Side-chain changes in a minibinder against a Sphingobacteriaceae dehydrogenase

The binder covers a surface made of an exposed β-strand edge and the helices and loops on either side of it, where hydrophobic side chains lie among lysines and acidic residues. This surface belongs to a D-isomer specific 2-hydroxyacid dehydrogenase catalytic domain-containing protein from Sphingobacteriaceae, and the sequence used may represent a single domain. Nothing here is measured in the laboratory: structures and outcomes alike are computed predictions.

Target sequence: MKVVAYNIKPEEKEILVLANGKLHDLTLICNELNYSTVHYAIGKKAIIVSDDDILDKNILRELKSLGVQYLITRSIGTLHIDTEEASLLNIKIANTPYENQTIEGVARQTIRNLNLWENGKCVGRACCCANDCAALEDKSKHLKDGE

Starting binder, 94 residues: MLTEKQKKLLEIEEKAEKFLKENFKAKKKPLTLEEYKKLVKKVIKEIGKLDDKLEEKRLQIFIASYLGRYSYYTPFIEEDGIDFVPYTEDELRR

Predicted structure:
Amino acid sequence: MKVVAYNIKPEEKEILVLANGKLHDLTLICNELNYSTVHYAIGKKAIIVSDDDILDKNILRELKSLGVQYLITRSIGTLHIDTEEASLLNIKIANTPYENQTIEGVARQTIRNLNLWENGKCVGRACCCANDCAALEDKSKHLKDGE
Amino acid sequence: MLTEKQKKLLEIEEKAEKFLKENFKAKKKPLTLEEYKKLVKKVIKEIGKLDDKLEEKRLQIFIASYLGRYSYYTPFIEEDGIDFVPYTEDELRR
């Protein structure tokens, strides 16, 4: 799928590219997501952000108008994202919640989320949608992300 | 919904992709920055005059992303610059 990743630090870029291999069409941006940079999401199905990016109602509405369907934050917390507005817009949200929180572990979790969504799957424990994945949440086992 | 300007940006990318598929053969050897810049100018010349810097920047990003899919590079945009990220393990392991 076509993806743009915002707020990528120099130490993250090679690791995210390696975790992706050739699975997704990644565009990596060092800039934060804001009104000046949101246009990079034109033609992208998914975006990847950090917890330093602010996704308020207005940014989410703009992303929806550009055709964005999926949002991954490279963080456990989601306070920077208006998840209720994303749910109203039918934008699916995932985080990176598993134990391995190194840059490498977060990159693998990010690509796993993209792979699951591309295959029509729920992201399970990573699901941050206000009203989504209810059927899989009831059946989800505690996923062990490798040591 | 996409605006007319946003639709034009996507049309520029579609034209560029068609030109690249017909005229640029994917190689295992990465392009240098100078070869990339020459390719961008060639693509602009073939698809026609761009109206502003947004269209030009969008096209540059698209060409870099296209090369990344076929030339072992993923584009990285750094303060209006484009950096190629090779994803071979040898280059990443150092």

In the starting model, the binder's first strand pairs with the target's backbone at L28 and C30. Its first and third helices lie over the target's H39, Y40, I42 and L66, while its second strand crosses the target helix bearing K13 and V17. Each round alters the parent, meaning the best design so far, and is judged against it. All changes are made in the binder.

Round 1. S65K replaces a small residue in the binder's third helix that only grazes the target's D25 and T27. In the S65K variant, the predicted bond with the target is weaker than in the parent, and the change is dropped. The model cannot place this binder reliably, so the lysine's contacts are unknown. A long, positive side chain may fit poorly against the target strand, with the target's K44 nearby.

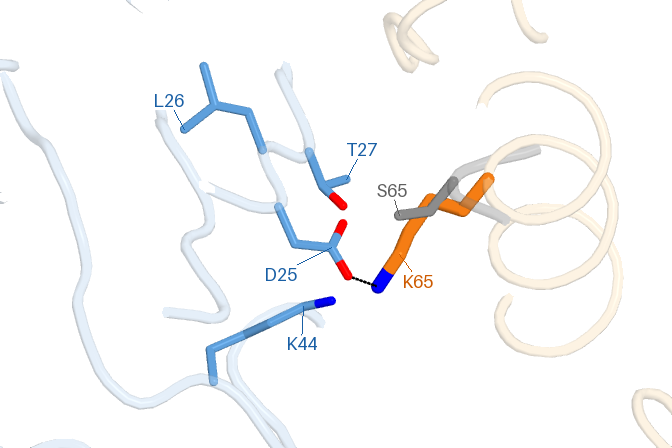
S65K beside the target's D25, L26, T27 and K44, with the old side chain in gray, the new one in orange and target residues in blue. In every panel, a dashed line is a polar contact in that particular model; the text goes by what most predictions agree on, which may be fewer bonds.

Round 2. D83N turns an aspartate on the binder's second strand, which forms a salt bridge with the target's K13, into its neutral amide. The short version for D83N: probably worse predicted binding, though with some doubt. The parent is kept. No dependable complex emerges, but since asparagine preserves the size and removes the charge, the lost attraction to K13 is a plausible cause.

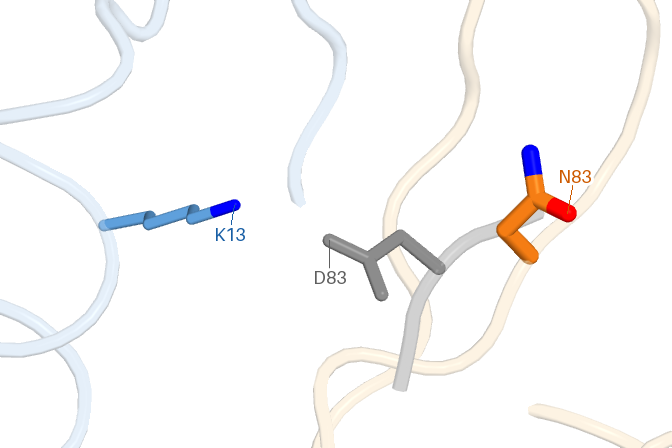
D83N and the target's K13.

Round 3. R69E and Y72F are made together. The binder's R69, in the third helix, rests against the target's D25 and forms a salt bridge with it, while the loop residue Y72 just brushes the target's K22. The variant is predicted to show weaker binding than the parent, and neither change is retained. Its position on the target is uncertain. Glutamate would be expected to repel D25, although that effect cannot be separated from the loss of the tyrosine hydroxyl.

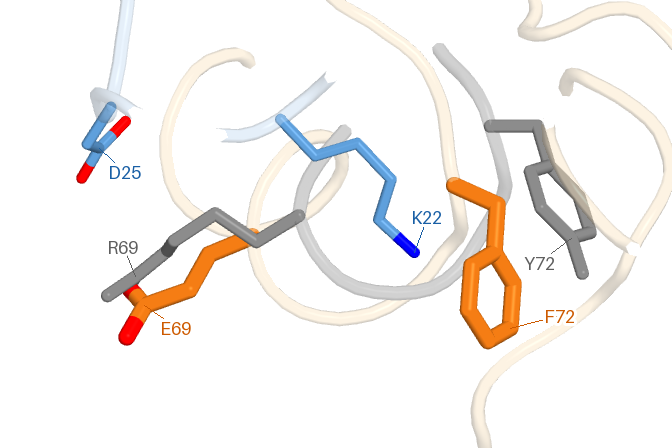
R69E and Y72F with the target's K22 and D25.

Round 4. Q6H alters a glutamine in the binder's first helix that lies against the target's I42 and L66. Following Q6H, the binder is predicted to hold the target more tightly, and it becomes the parent. H6 keeps the contact with L66 but not, in this model, the one with I42. A flat, less flexible ring may sit well against leucine, but the contacts alone do not explain the gain.

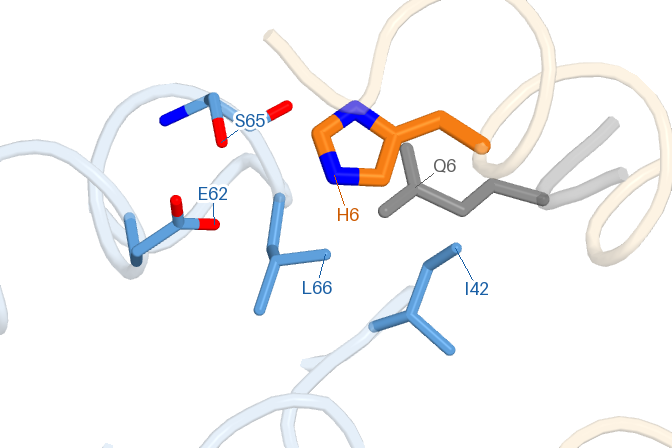
Q6H near the target's I42, E62, S65 and L66.

Round 5. L10Y is paired with S65N. The binder's L10, in the first helix, touches the target's I42, and in the current parent its S65 hydrogen-bonds to the target's T27 and K44. Here is the call for the pair: predicted binding is down, and the parent stands. There is no trustworthy arrangement to inspect. Both replacements add bulk, and either could be responsible, though crowding at position 65 would agree with the lysine result in round 1.

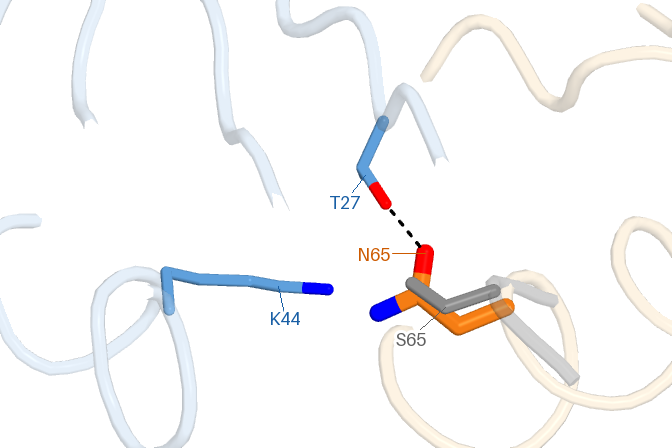
S65N with the target's T27 and K44.

Round 6. R69H and F76M are combined. The binder's R69 pairs with the target's D25 while lying near the like-charged K2, and F76, on the first strand, nestles among the target's I8, K13, L28 and C30. In this variant, the modelled bond with the target is weaker than in the parent, so both changes are discarded. The binder finds no convincing placement. A short, mostly neutral histidine would probably give up the salt bridge, and methionine lacks the broad face of phenylalanine, but the blame cannot be divided.

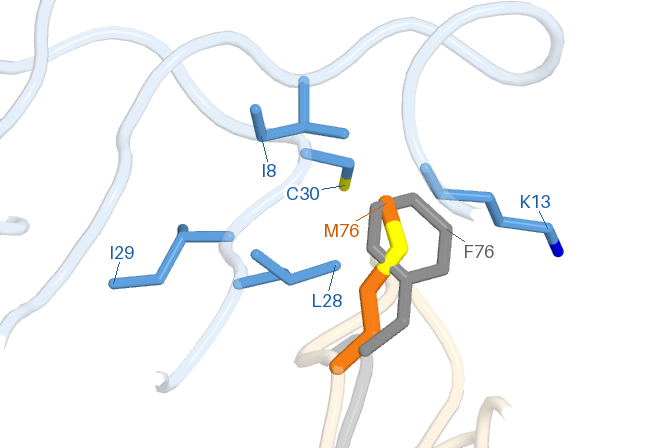
F76M among the target's I8, K13, L28, I29 and C30.

Round 7. E79R reverses the charge of a loop residue just beyond the binder's first strand, where glutamate makes only glancing contact with the target's C30 and N31. The short version for E79R: likely worse binding in the prediction, leaving the parent in place. The complex is too uncertain to read. So light a contact explains little, though this loop may prefer an acidic side chain to a long basic one.

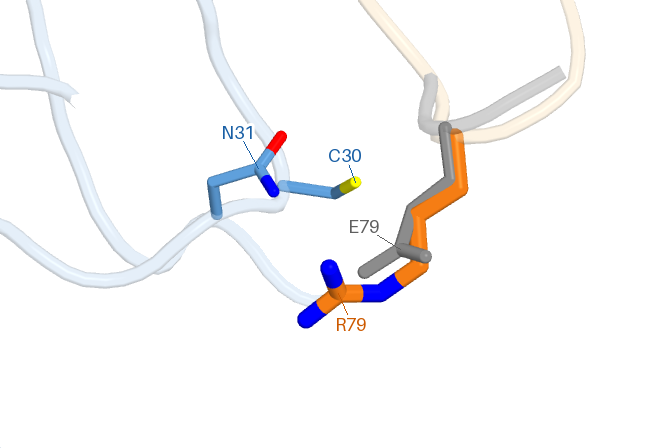
E79R beside the target's C30 and N31.

Round 8. I77W enlarges a first-strand residue whose backbone hydrogen-bonds to the target's L28 and C30 and whose side chain meets I29. The I77W variant is expected to show weaker binding than the parent, and is set aside. W77 retains I29 and the bond to C30 but loses the bond to L28. Elsewhere, the binder's L9 leaves the target's I42 and its T74 leaves L26. Its L2 and E78 gain contacts with L66 and C30, and R69 moves away from the target's K2. The bulky indole seems to shift the binder and loosen the strand pairing.

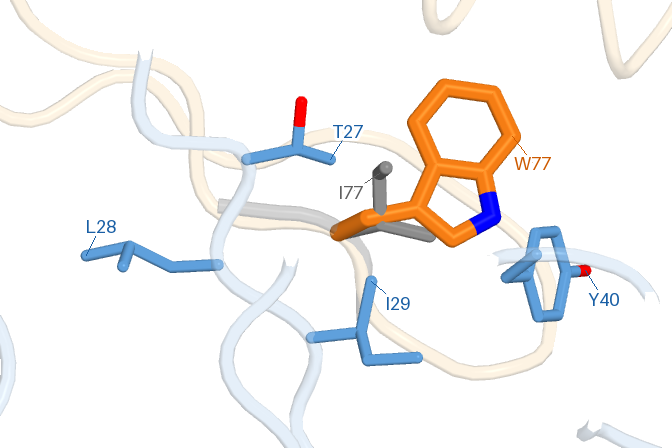
I77W with the target's T27, L28, I29 and Y40.

Round 9. T74I changes a first-strand threonine that sits against the target's V17, L26 and L28. Following T74I, the binder is expected to hold the target less tightly, and threonine stays. No reliable model of the complex results. Isoleucine looks suited to such hydrophobic neighbours, but it is larger and has no hydroxyl, so the space may be too tight or the hydroxyl may support the binder's own fold.

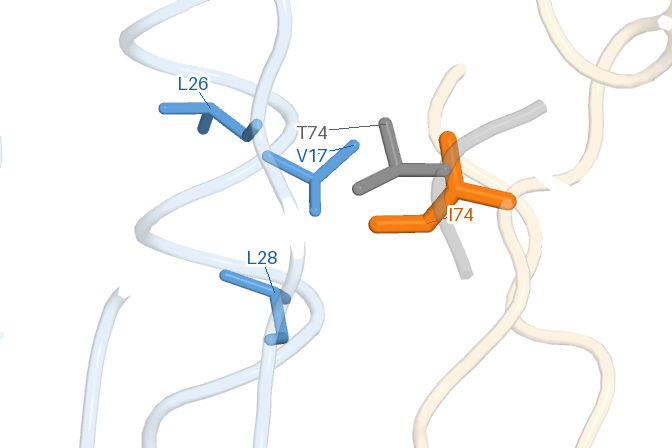
T74I with the target's V17, L26 and L28.

Round 10. L54F puts an aromatic ring in the binder's third helix, where leucine leans on the target's H39. Here is the call for L54F: computed binding is down, and the change is not kept. The binder's placement becomes doubtful, leaving no sign of stacking with the histidine. The wider, more rigid side chain may be hard to accommodate.

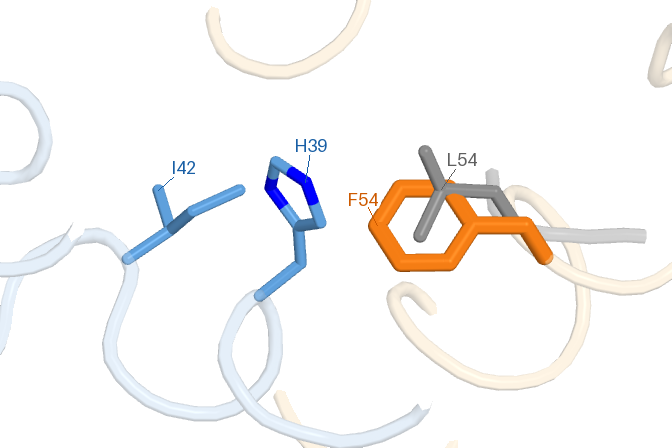
L54F near the target's H39 and I42.

Round 11. R58H shortens a third-helix residue that lies on the target's I42 and hydrogen-bonds to its backbone. In the R58H variant, the predicted bond with the target is stronger than in the parent, and the change is carried forward alongside Q6H. H58 still touches I42 but gives up the hydrogen bond, while the binder's L2 comes to rest on the target's L66. The compact ring may let the helices settle more favorably on this hydrophobic patch.

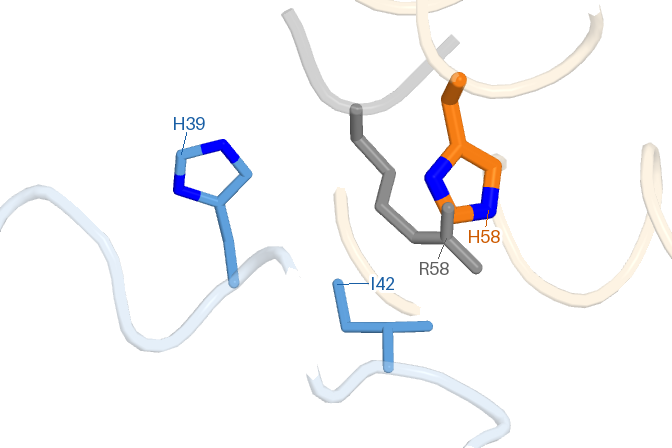
R58H with the target's H39 and I42.

Round 12. E79G removes a binder side chain that, in the present parent, hydrogen-bonds to the target's N31. The short version for E79G: likely worse predicted binding, so the parent is unchanged. G79 scarcely reaches N31, although the neighbouring E78 gains a contact with the target's C30. The missing hydrogen bond and a more flexible loop are both reasonable explanations.

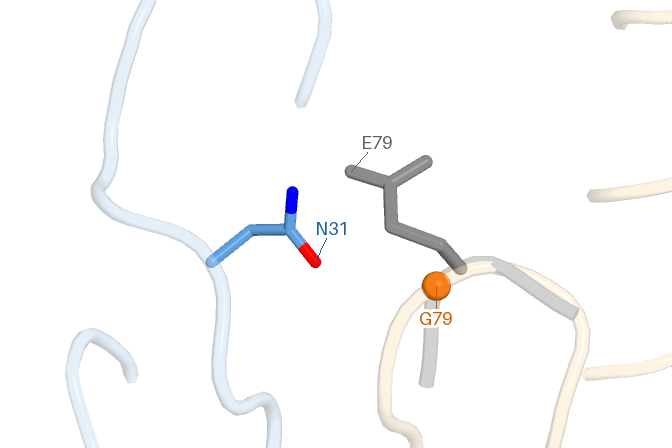
E79G and the target's N31.

Round 13. F76L, made on its own, replaces the binder's ring amid the target's I8, K13, L28 and C30. The F76L variant is predicted to bind more weakly than the parent, and is not adopted. L76 keeps I8 and L28 and reaches I29, but loses K13 and C30. The binder's E78 picks up C30, while its L2 slips off L66. Leucine appears too small to span the site, which would also fit the methionine result in round 6.

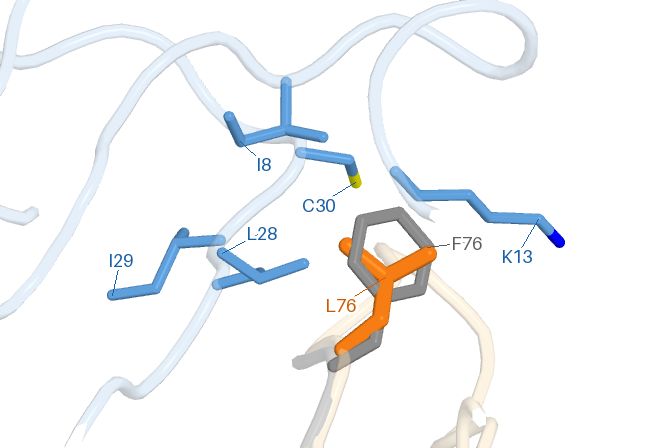
F76L among the target's I8, K13, L28, I29 and C30.

Round 14. I61V and E79D each trim a side chain by one carbon. The binder's I61, in the third helix, touches the target's Y40, and E79 hydrogen-bonds to N31. Following these changes, the binder is predicted to hold the target far more tightly, and becomes the parent. V61 and D79 preserve both interactions. The binder's H58 now packs against and hydrogen-bonds to the target's H39, although R69 draws near the like-charged K44. Valine may let the helix approach more closely, and aspartate may meet N31 with less flexibility, but neither can be credited alone.

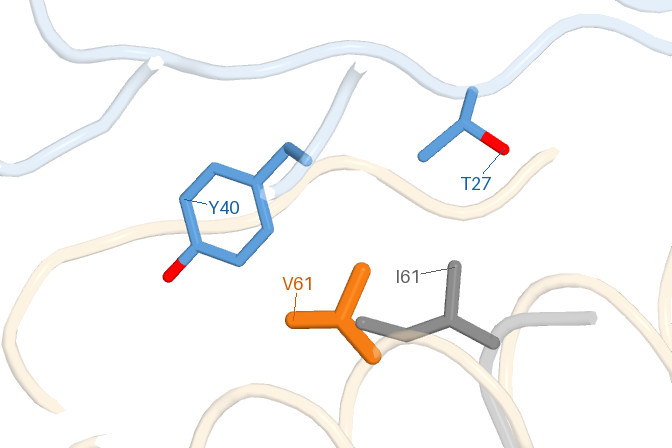
I61V with the target's T27 and Y40.

Round 15. V61I and R69Y are applied together. The binder's V61 rests on the target's Y40. Its R69 forms the salt bridge with D25 and a backbone-mediated hydrogen bond with K22, while lying close to the target's K2 and K44. Here is the call for this pair: predicted binding is sharply down, and both changes are dropped. I61 still meets Y40, but Y69 only skims K22 and no longer engages D25. The bond from H58 to H39 and the contact of L2 with L66 also disappear. The lost salt bridge and a displaced helix could both contribute, apparently outweighing any relief from the nearby lysines.

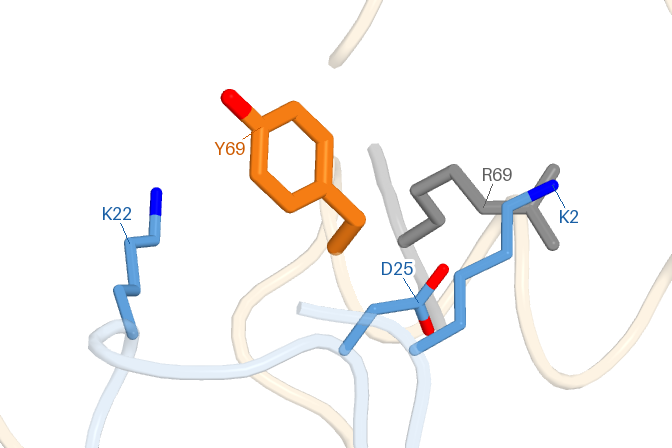
R69Y with the target's K2, K22 and D25.

The best design overall comes from round 14 and carries Q6H, R58H, I61V and E79D. It is predicted to bind far better than the starting design, and its interface is modelled with confidence.

Final binder: MLTEKHKKLLEIEEKAEKFLKENFKAKKKPLTLEEYKKLVKKVIKEIGKLDDKLEEKHLQVFIASYLGRYSYYTPFIEDDGIDFVPYTEDELRR

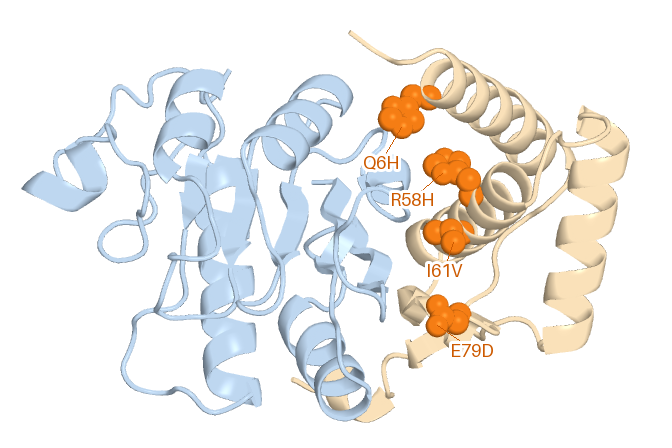
The final complex, with the target in pale blue, the binder in pale orange and the side chains that differ from the start as orange spheres.

Against this target, the predictions favor a binder strand that pairs with the backbone of L28 and C30 through positions 75 and 77. Along that strand, they prefer threonine to isoleucine at 74, phenylalanine to leucine at 76, and isoleucine to tryptophan at 77. Over the target's H39, Y40, I42 and L66, they favor histidines at binder positions 6 and 58, leucine at 54 and, in combination with D79, valine at 61.

The favored polar partners are a small serine at 65 for the target's T27, an acidic residue at 79 for N31 and, more tentatively, aspartate at 83 for K13. Arginine at 69 appears worth keeping opposite D25, although it is only ever replaced alongside another change. The models argue mainly against adding bulk where the fit is already close, shrinking the ring at 76, and removing or reversing the charges that face these polar target residues.